User: The target is the trehalose/maltose import ATP-binding protein MalK from Methanomassiliicoccales.

Target sequence: MAELVIETDRLTRKFGEVVAVDGVSFSVSRGEIFGLLGPNGAGKSTLLKLLTGQLDATSGSCMVLGADPSVDPLAVKRGIGIVPEIESPPSFLTGREYLHFIGLVRDIKDIKARTEEWIERMDMKEVAAVPCKDLSKGTRQKLMVAAALIHEPPLVFLDEPFSGLDPRYQKRVREYLEGYLERGGTVFMCTHILEIAEKMCSRLAIIDRGRIVAMGEPGAICNSGETLDQAFIRLTERAVEKE

Starting minibinder: DEPEKFIFNLFNNYELINDGDPKELKVAIEFFKEKLDEADDDDKERRRGLKMVIEFLEELLKEKEEEQ

Advisor: All structures and binding effects here are computational predictions, with no experimental measurements behind them.

User: Step 1 is F6P/L10I, with the starting binder as the reference. Binder F6 rests against target P90, F92 and F101, and binder L10 against F101. Does the pair favour binding or disfavour it?

Advisor: Neither, the predictions suggest, so the reference stays. The binder shifts and P6 has no lasting contact, but I10 now touches target P90, F92 and F101. Isoleucine may compensate by covering the hydrophobic patch that the ring vacates.

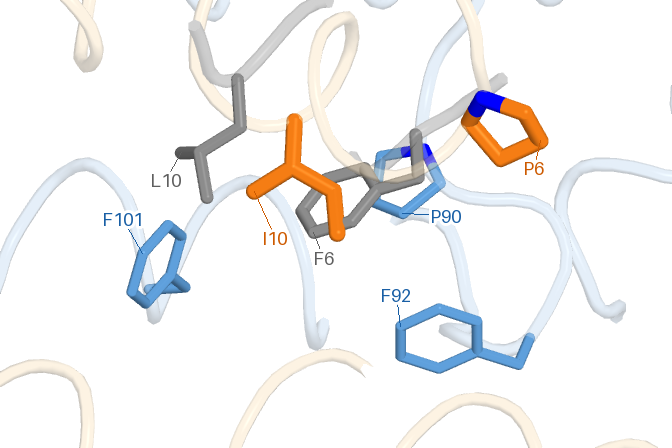
F6P/L10I near target P90, F92 and F101, with the old binder laid onto the new pose, old side chains gray, new ones orange and target residues blue. In every panel, a dashed line is a polar contact in that particular model; the description keeps to bonds found in a majority of the models.

User: Step 2 is F6D/Y14R/F32D. Binder F6 covers that same patch, Y14 has no stable partner, and F32 touches target L93 and F101. I'm tempted to drop it. Would I miss a better binder?

Advisor: No, drop it; predicted binding declines steeply. No reliable pose emerges. Putting carboxylates in place of two rings that face hydrophobic surface is probably costly, though no mutation is tested alone.

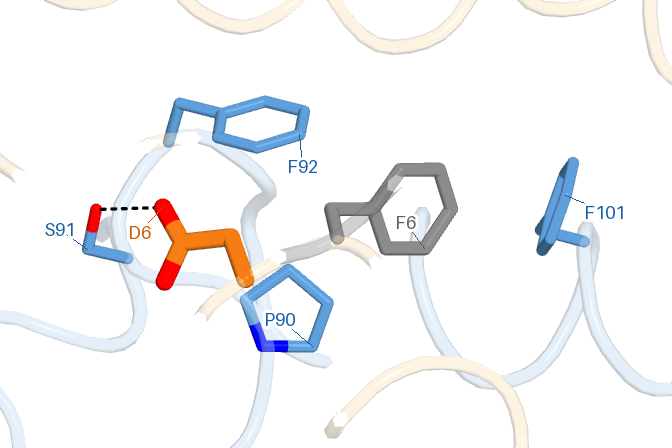
F6D with target P90, S91, F92 and F101.

User: In step 3, E2A/L50R, binder E2 starts against target S91 and binder L50 against target F92. Would this strengthen the grip?

Advisor: No, the modelled grip is far weaker, and the binder cannot be placed with confidence. A charged arginine beside the target's F92 ring is the likelier culprit, although E2A may contribute.

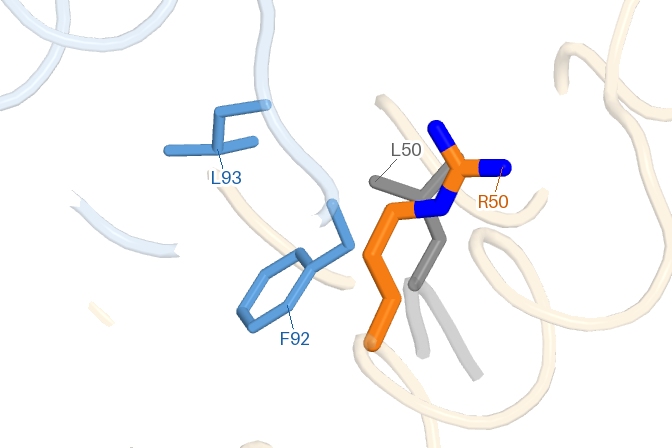
L50R with target F92 and L93.

User: Step 4 is F6P/L16F/F32I. On the target, the binder's F6 touches P90, F92 and F101, its L16 touches L74 and R78, and its F32 touches L93 and F101. Is binding favoured or disfavoured?

Advisor: Strongly disfavoured in the prediction, with no dependable pose. F6P is tolerated alongside L10I in step 1, so either it needs that partner or the reshaped side chains at 16 and 32 fit poorly.

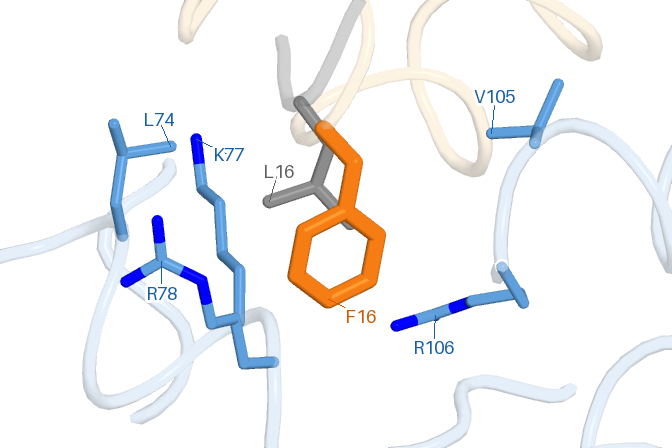
L16F with target L74, K77, R78, V105 and R106.

User: Step 5, F32Y/K35L, changes the binder ring against target L93 and F101 and the lysine against target E97. Would dropping it mean missing a better binder?

Advisor: No, computed binding declines. Y32 still touches target F101 and hydrogen bonds to the backbone of E97 and F101, while L35 stays against E97. Binder V27 loses target L104. The new bonds may not repay burying a hydroxyl, or removing a positive charge near E97 may hurt.

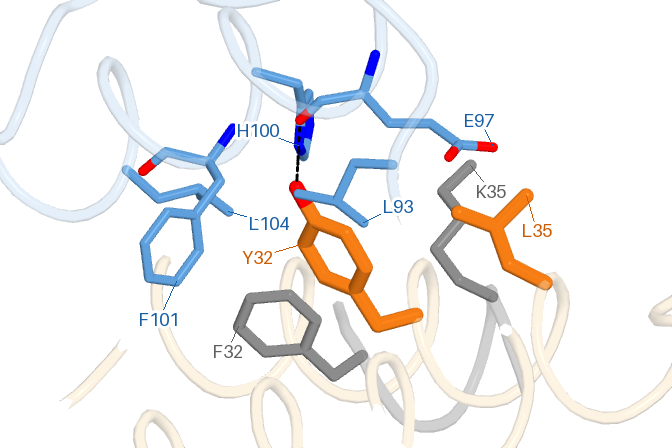
F32Y/K35L with target L93, E97, H100, F101 and L104.

User: Step 6 is K23R/A28F. Binder K23 makes no persistent contact, and A28 only grazes target F101. Would these mutations tighten the binder's hold?

Advisor: Yes, predicted binding strengthens greatly, and this becomes the reference. F28 lies against target F101, L104 and V105, while R23 still has no regular partner. The ring probably supplies the gain by filling hydrophobic space that alanine cannot reach, though the two mutations are not separated.

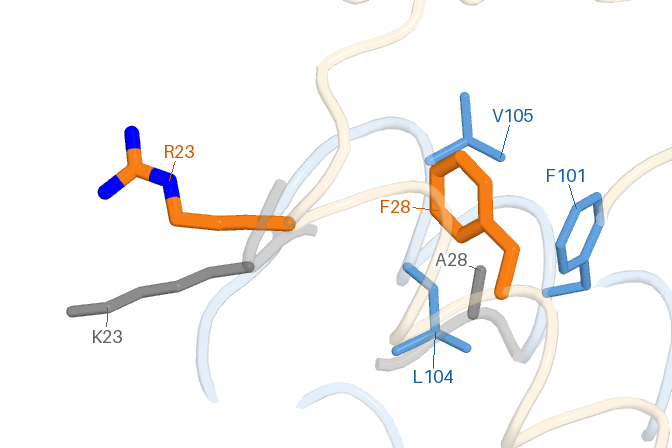
K23R/A28F with target F101, L104 and V105.

User: Step 7 is V27N/F31M/R46W. Binder V27 brushes target L104, and F31 sits against target E97, H100, F101 and L104. Binder R46 hydrogen bonds to the target's F92 backbone and forms a salt bridge with E97. Does this favour binding or disfavour it?

Advisor: It is predicted to disfavour it heavily, leaving no trustworthy pose. Tryptophan cannot reproduce arginine's salt bridge, and methionine lacks the broad face of a ring. Either loss could matter.

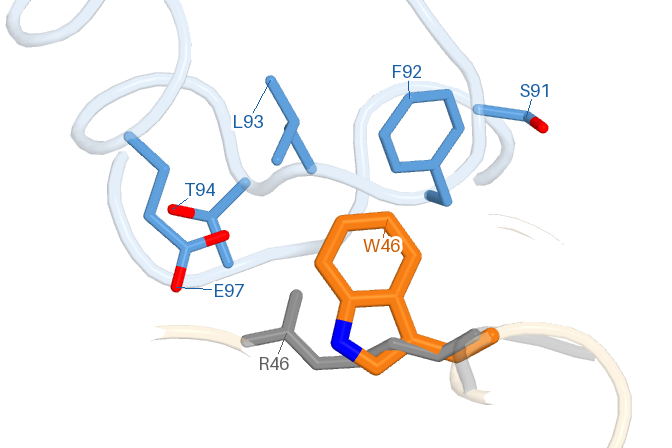
R46W laid onto the earlier design's pose, with target S91, F92, L93, T94 and E97.

User: Step 8 is Y14F/L16Q/F31L. Binder Y14 skims target P84 and E87, L16 now meets target V105 and R106, and F31 sits as before. If I drop this one, do I lose a better binder?

Advisor: No, expected binding falls sharply. F14 reaches target V105 and R106, Q16 moves to target R78, and L31 makes only glancing contact with target F101 and L104. Leucine seems too small to replace the ring, and a polar residue at 16 may add to the cost.

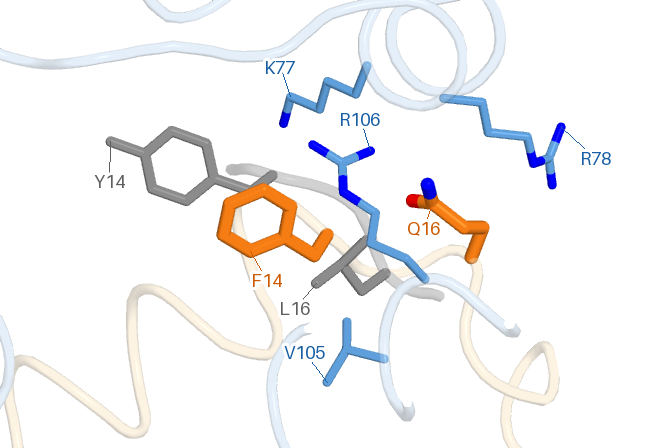
Y14F/L16Q with target K77, R78, V105 and R106, the old binder laid onto the new pose.

User: Step 9 is E2H/E15W/D19W. Binder E2 hydrogen bonds to target S91, E15 leans on target K77, and D19 touches target L74 and forms a salt bridge with R78. Would the grip strengthen?

Advisor: No, the computed grip weakens. W15 lies against target K77 and R106, but H2 and W19 find no lasting partners. Extra bulk apparently does not make up for the lost hydrogen bonds and charge pairing.

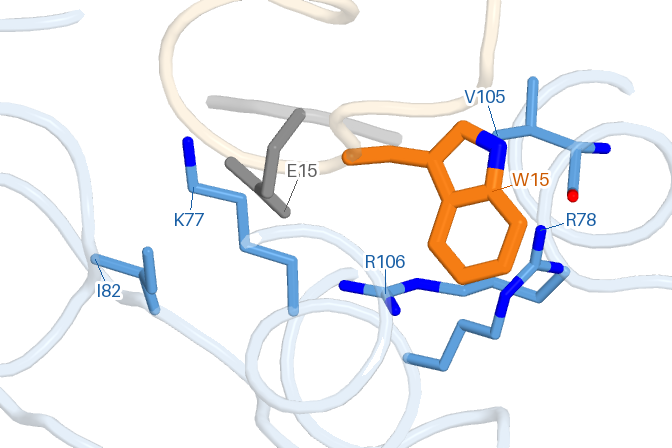
E15W with target K77, R78, I82, V105 and R106.

User: Step 10 is N9H/Y14K/F31S. Binder N9 hydrogen bonds to target E87, Y14 lightly touches target P84 and E87, and F31 covers target E97, H100, F101 and L104. Favourable for binding, or unfavourable?

Advisor: Very unfavourable, as modelled. None of the new side chains holds a contact, and the binder moves, separating its L16 from target V105. Serine probably leaves the ring's site unfilled, though losing the bond to E87 may also count.

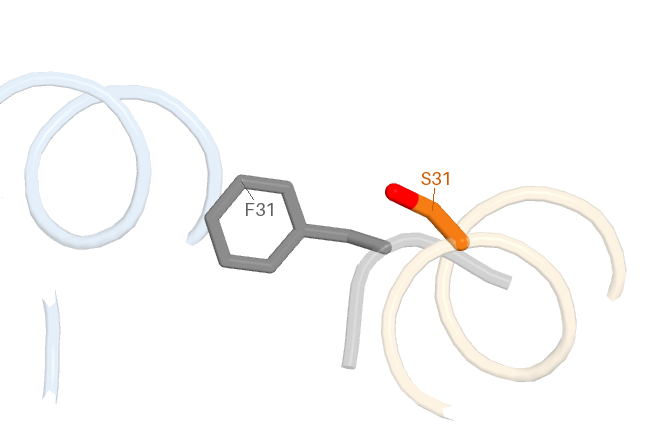
F31S, with the old binder laid onto the new pose and no target residue near enough to draw.

User: Step 11 is E2T/L10E/L50F. Binder E2 hydrogen bonds to target S91, L10 touches target F101, and L50 touches target F92. I'm tempted to leave it out. Would I miss a better binder?

Advisor: Yes, keep it; it is predicted to bind better and becomes the reference. In a shifted pose, T2 has no stable contact, but E10 touches target P90 and hydrogen bonds to the side chain and backbone of S91. F50 spans target F92 and L93. Binder F11 gains target P90, F92 and L93, while binder P3 and F6 lose contacts. The gain may come from moving the S91 anchor and adding aromatic cover to this loop, with no one mutation clearly responsible.

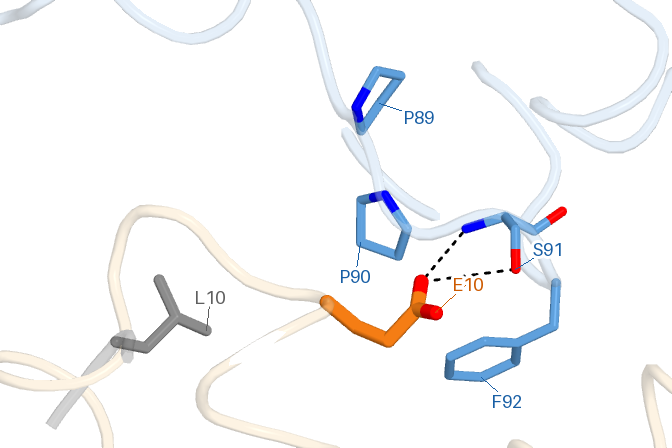
L10E with target P89, P90, S91 and F92, the old binder laid onto the new pose.

User: Step 12 is N12M/F31Y/D43E. Binder N12 grazes target P84, S88 and M144, F31 still covers target E97, H100, F101 and L104, and D43 has no regular partner. Would this strengthen the hold?

Advisor: No, the predicted hold is much weaker. Y31 keeps most of the ring's contacts and hydrogen bonds to the target's E97 backbone, while M12 and E43 engage nothing consistently. The binder shifts and its E10 loses target P90 and S91, which may outweigh the added bond.

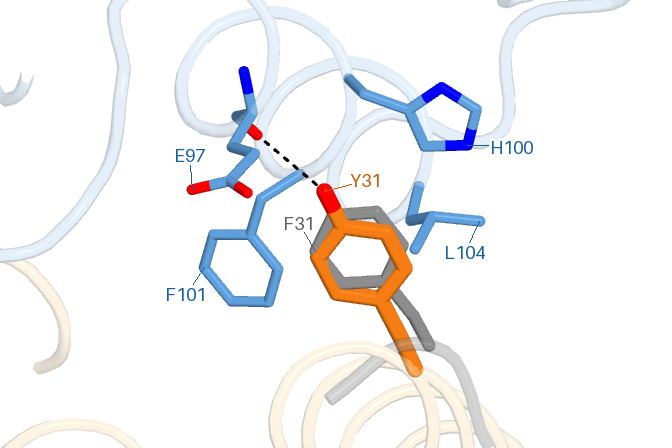
F31Y with target E97, H100, F101 and L104.

User: Step 13 is F11M/D19F. Binder F11 nestles among target P90, F92, L93 and F101, while D19 touches target L74 and pairs with R78. Does this favour or disfavour binding?

Advisor: It greatly disfavours computed binding. M11 retains only target F101, F19 has no lasting contact, and the pose changes, taking binder E10 off target P90 and S91. Both the lost ring and the lost salt bridge plausibly help position the binder.

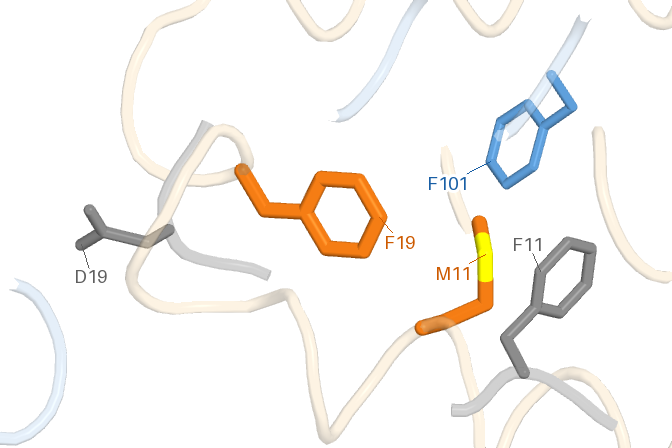
F11M/D19F with target F101, the old binder laid onto the new pose.

User: Step 14 is F31Y/K35L/D40K. Binder F31 occupies its usual site, K35 rests on target E97, and D40 makes no sustained contact. Would skipping it cost me a better binder?

Advisor: No, modelled binding declines. Y31 again bonds to the target's E97 backbone, L35 touches E97, and K40 stays unengaged. Binder E10 loses target P90 and S91, as in step 12. The shared F31Y may disturb the fit, although K35L also appears in the unfavourable step 5.

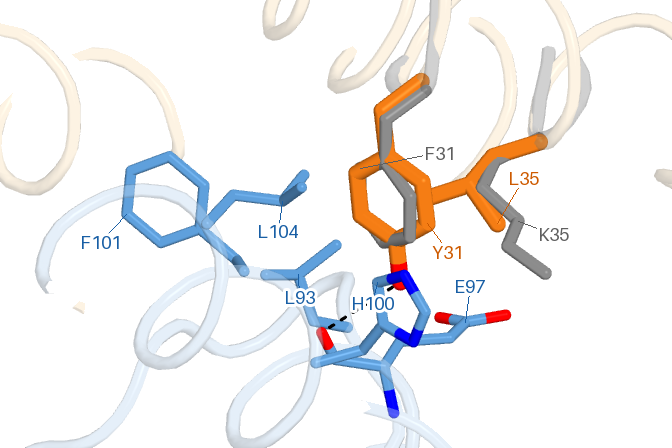
F31Y/K35L with target L93, E97, H100, F101 and L104.

User: Step 15 is F6L/L16N. Binder F6 now touches target F92, and L16 lies against target K77, R78 and V105. Would the binder grip more firmly?

Advisor: No, its expected grip is far weaker. In an altered pose, L6 meets target P90 and N16 meets target L74, while binder E10 trades its bonds to target S91 for one to Y98. Asparagine is probably a poor match for valine and the nonpolar stems of lysine and arginine, though F6L may share the blame.

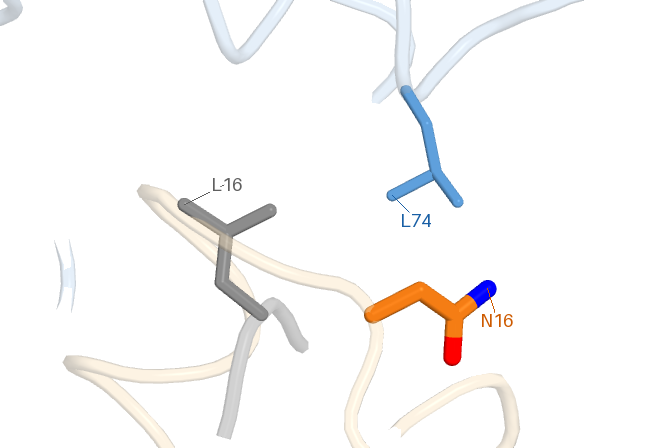
L16N with target L74, the old binder laid onto the new pose.

User: Step 16 is E10R/I17V/V53I. Binder E10 touches target P90 and bonds to S91, I17 meets target F101, and V53 meets target F92. Is binding favoured or disfavoured?

Advisor: Disfavoured, by prediction. R10 only brushes target Y98, V17 touches target F101 and V105, and I53 scarcely reaches target F92, which binder F11 loses. Giving up the S91 bonds and loosening the cover over F92 are plausible causes.

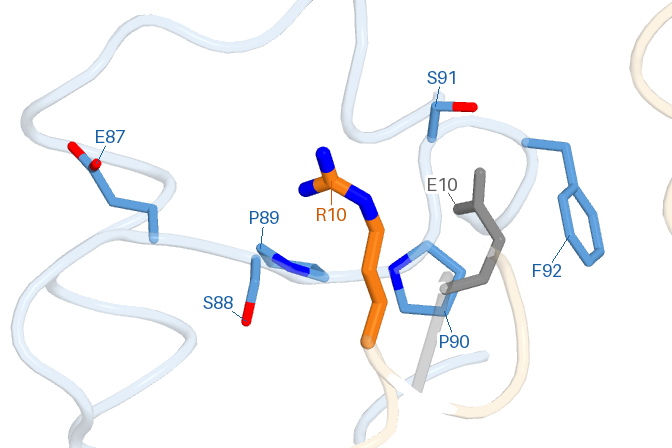
E10R with target E87, S88, P89, P90, S91 and F92.

User: Which design comes out best, and what does this target want from a binder?

Advisor: The best combines K23R/A28F with E2T/L10E/L50F. It has a confidently modelled interface and is predicted to bind far better than the start.

Final sequence: DTPEKFIFNEFNNYELINDGDPRELKVFIEFFKEKLDEADDDDKERRRGFKMVIEFLEELLKEKEEEQ

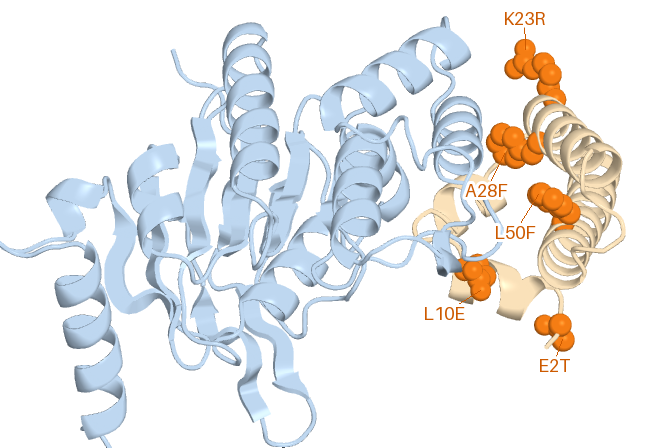
The whole final complex, with the target pale blue, the binder pale orange and side chains that differ from the start as orange spheres.

The predictions favour aromatic cover over two neighbouring hydrophobic surfaces. Binder F28 and F31 sit on the target helix around F101 and L104, supported by binder I17, V27 and F32. Binder F11 and F50 cover the target loop at F92 and L93, helped by binder F6 and V53.

Around that core, they favour leucine at binder position 16 and well-placed charged side chains: E10 hydrogen bonding to target S91, E15 and D19 pairing with target K77 and R78, and R46 holding target E97 and the F92 backbone.

They disfavour designs with charges at binder positions 6, 32 or 50, polar residues at 16, aromatics in place of D19 or R46, methionine at 11, or any tested replacement for F31, even tyrosine. Because every step changes several residues, these preferences at single positions remain inferences.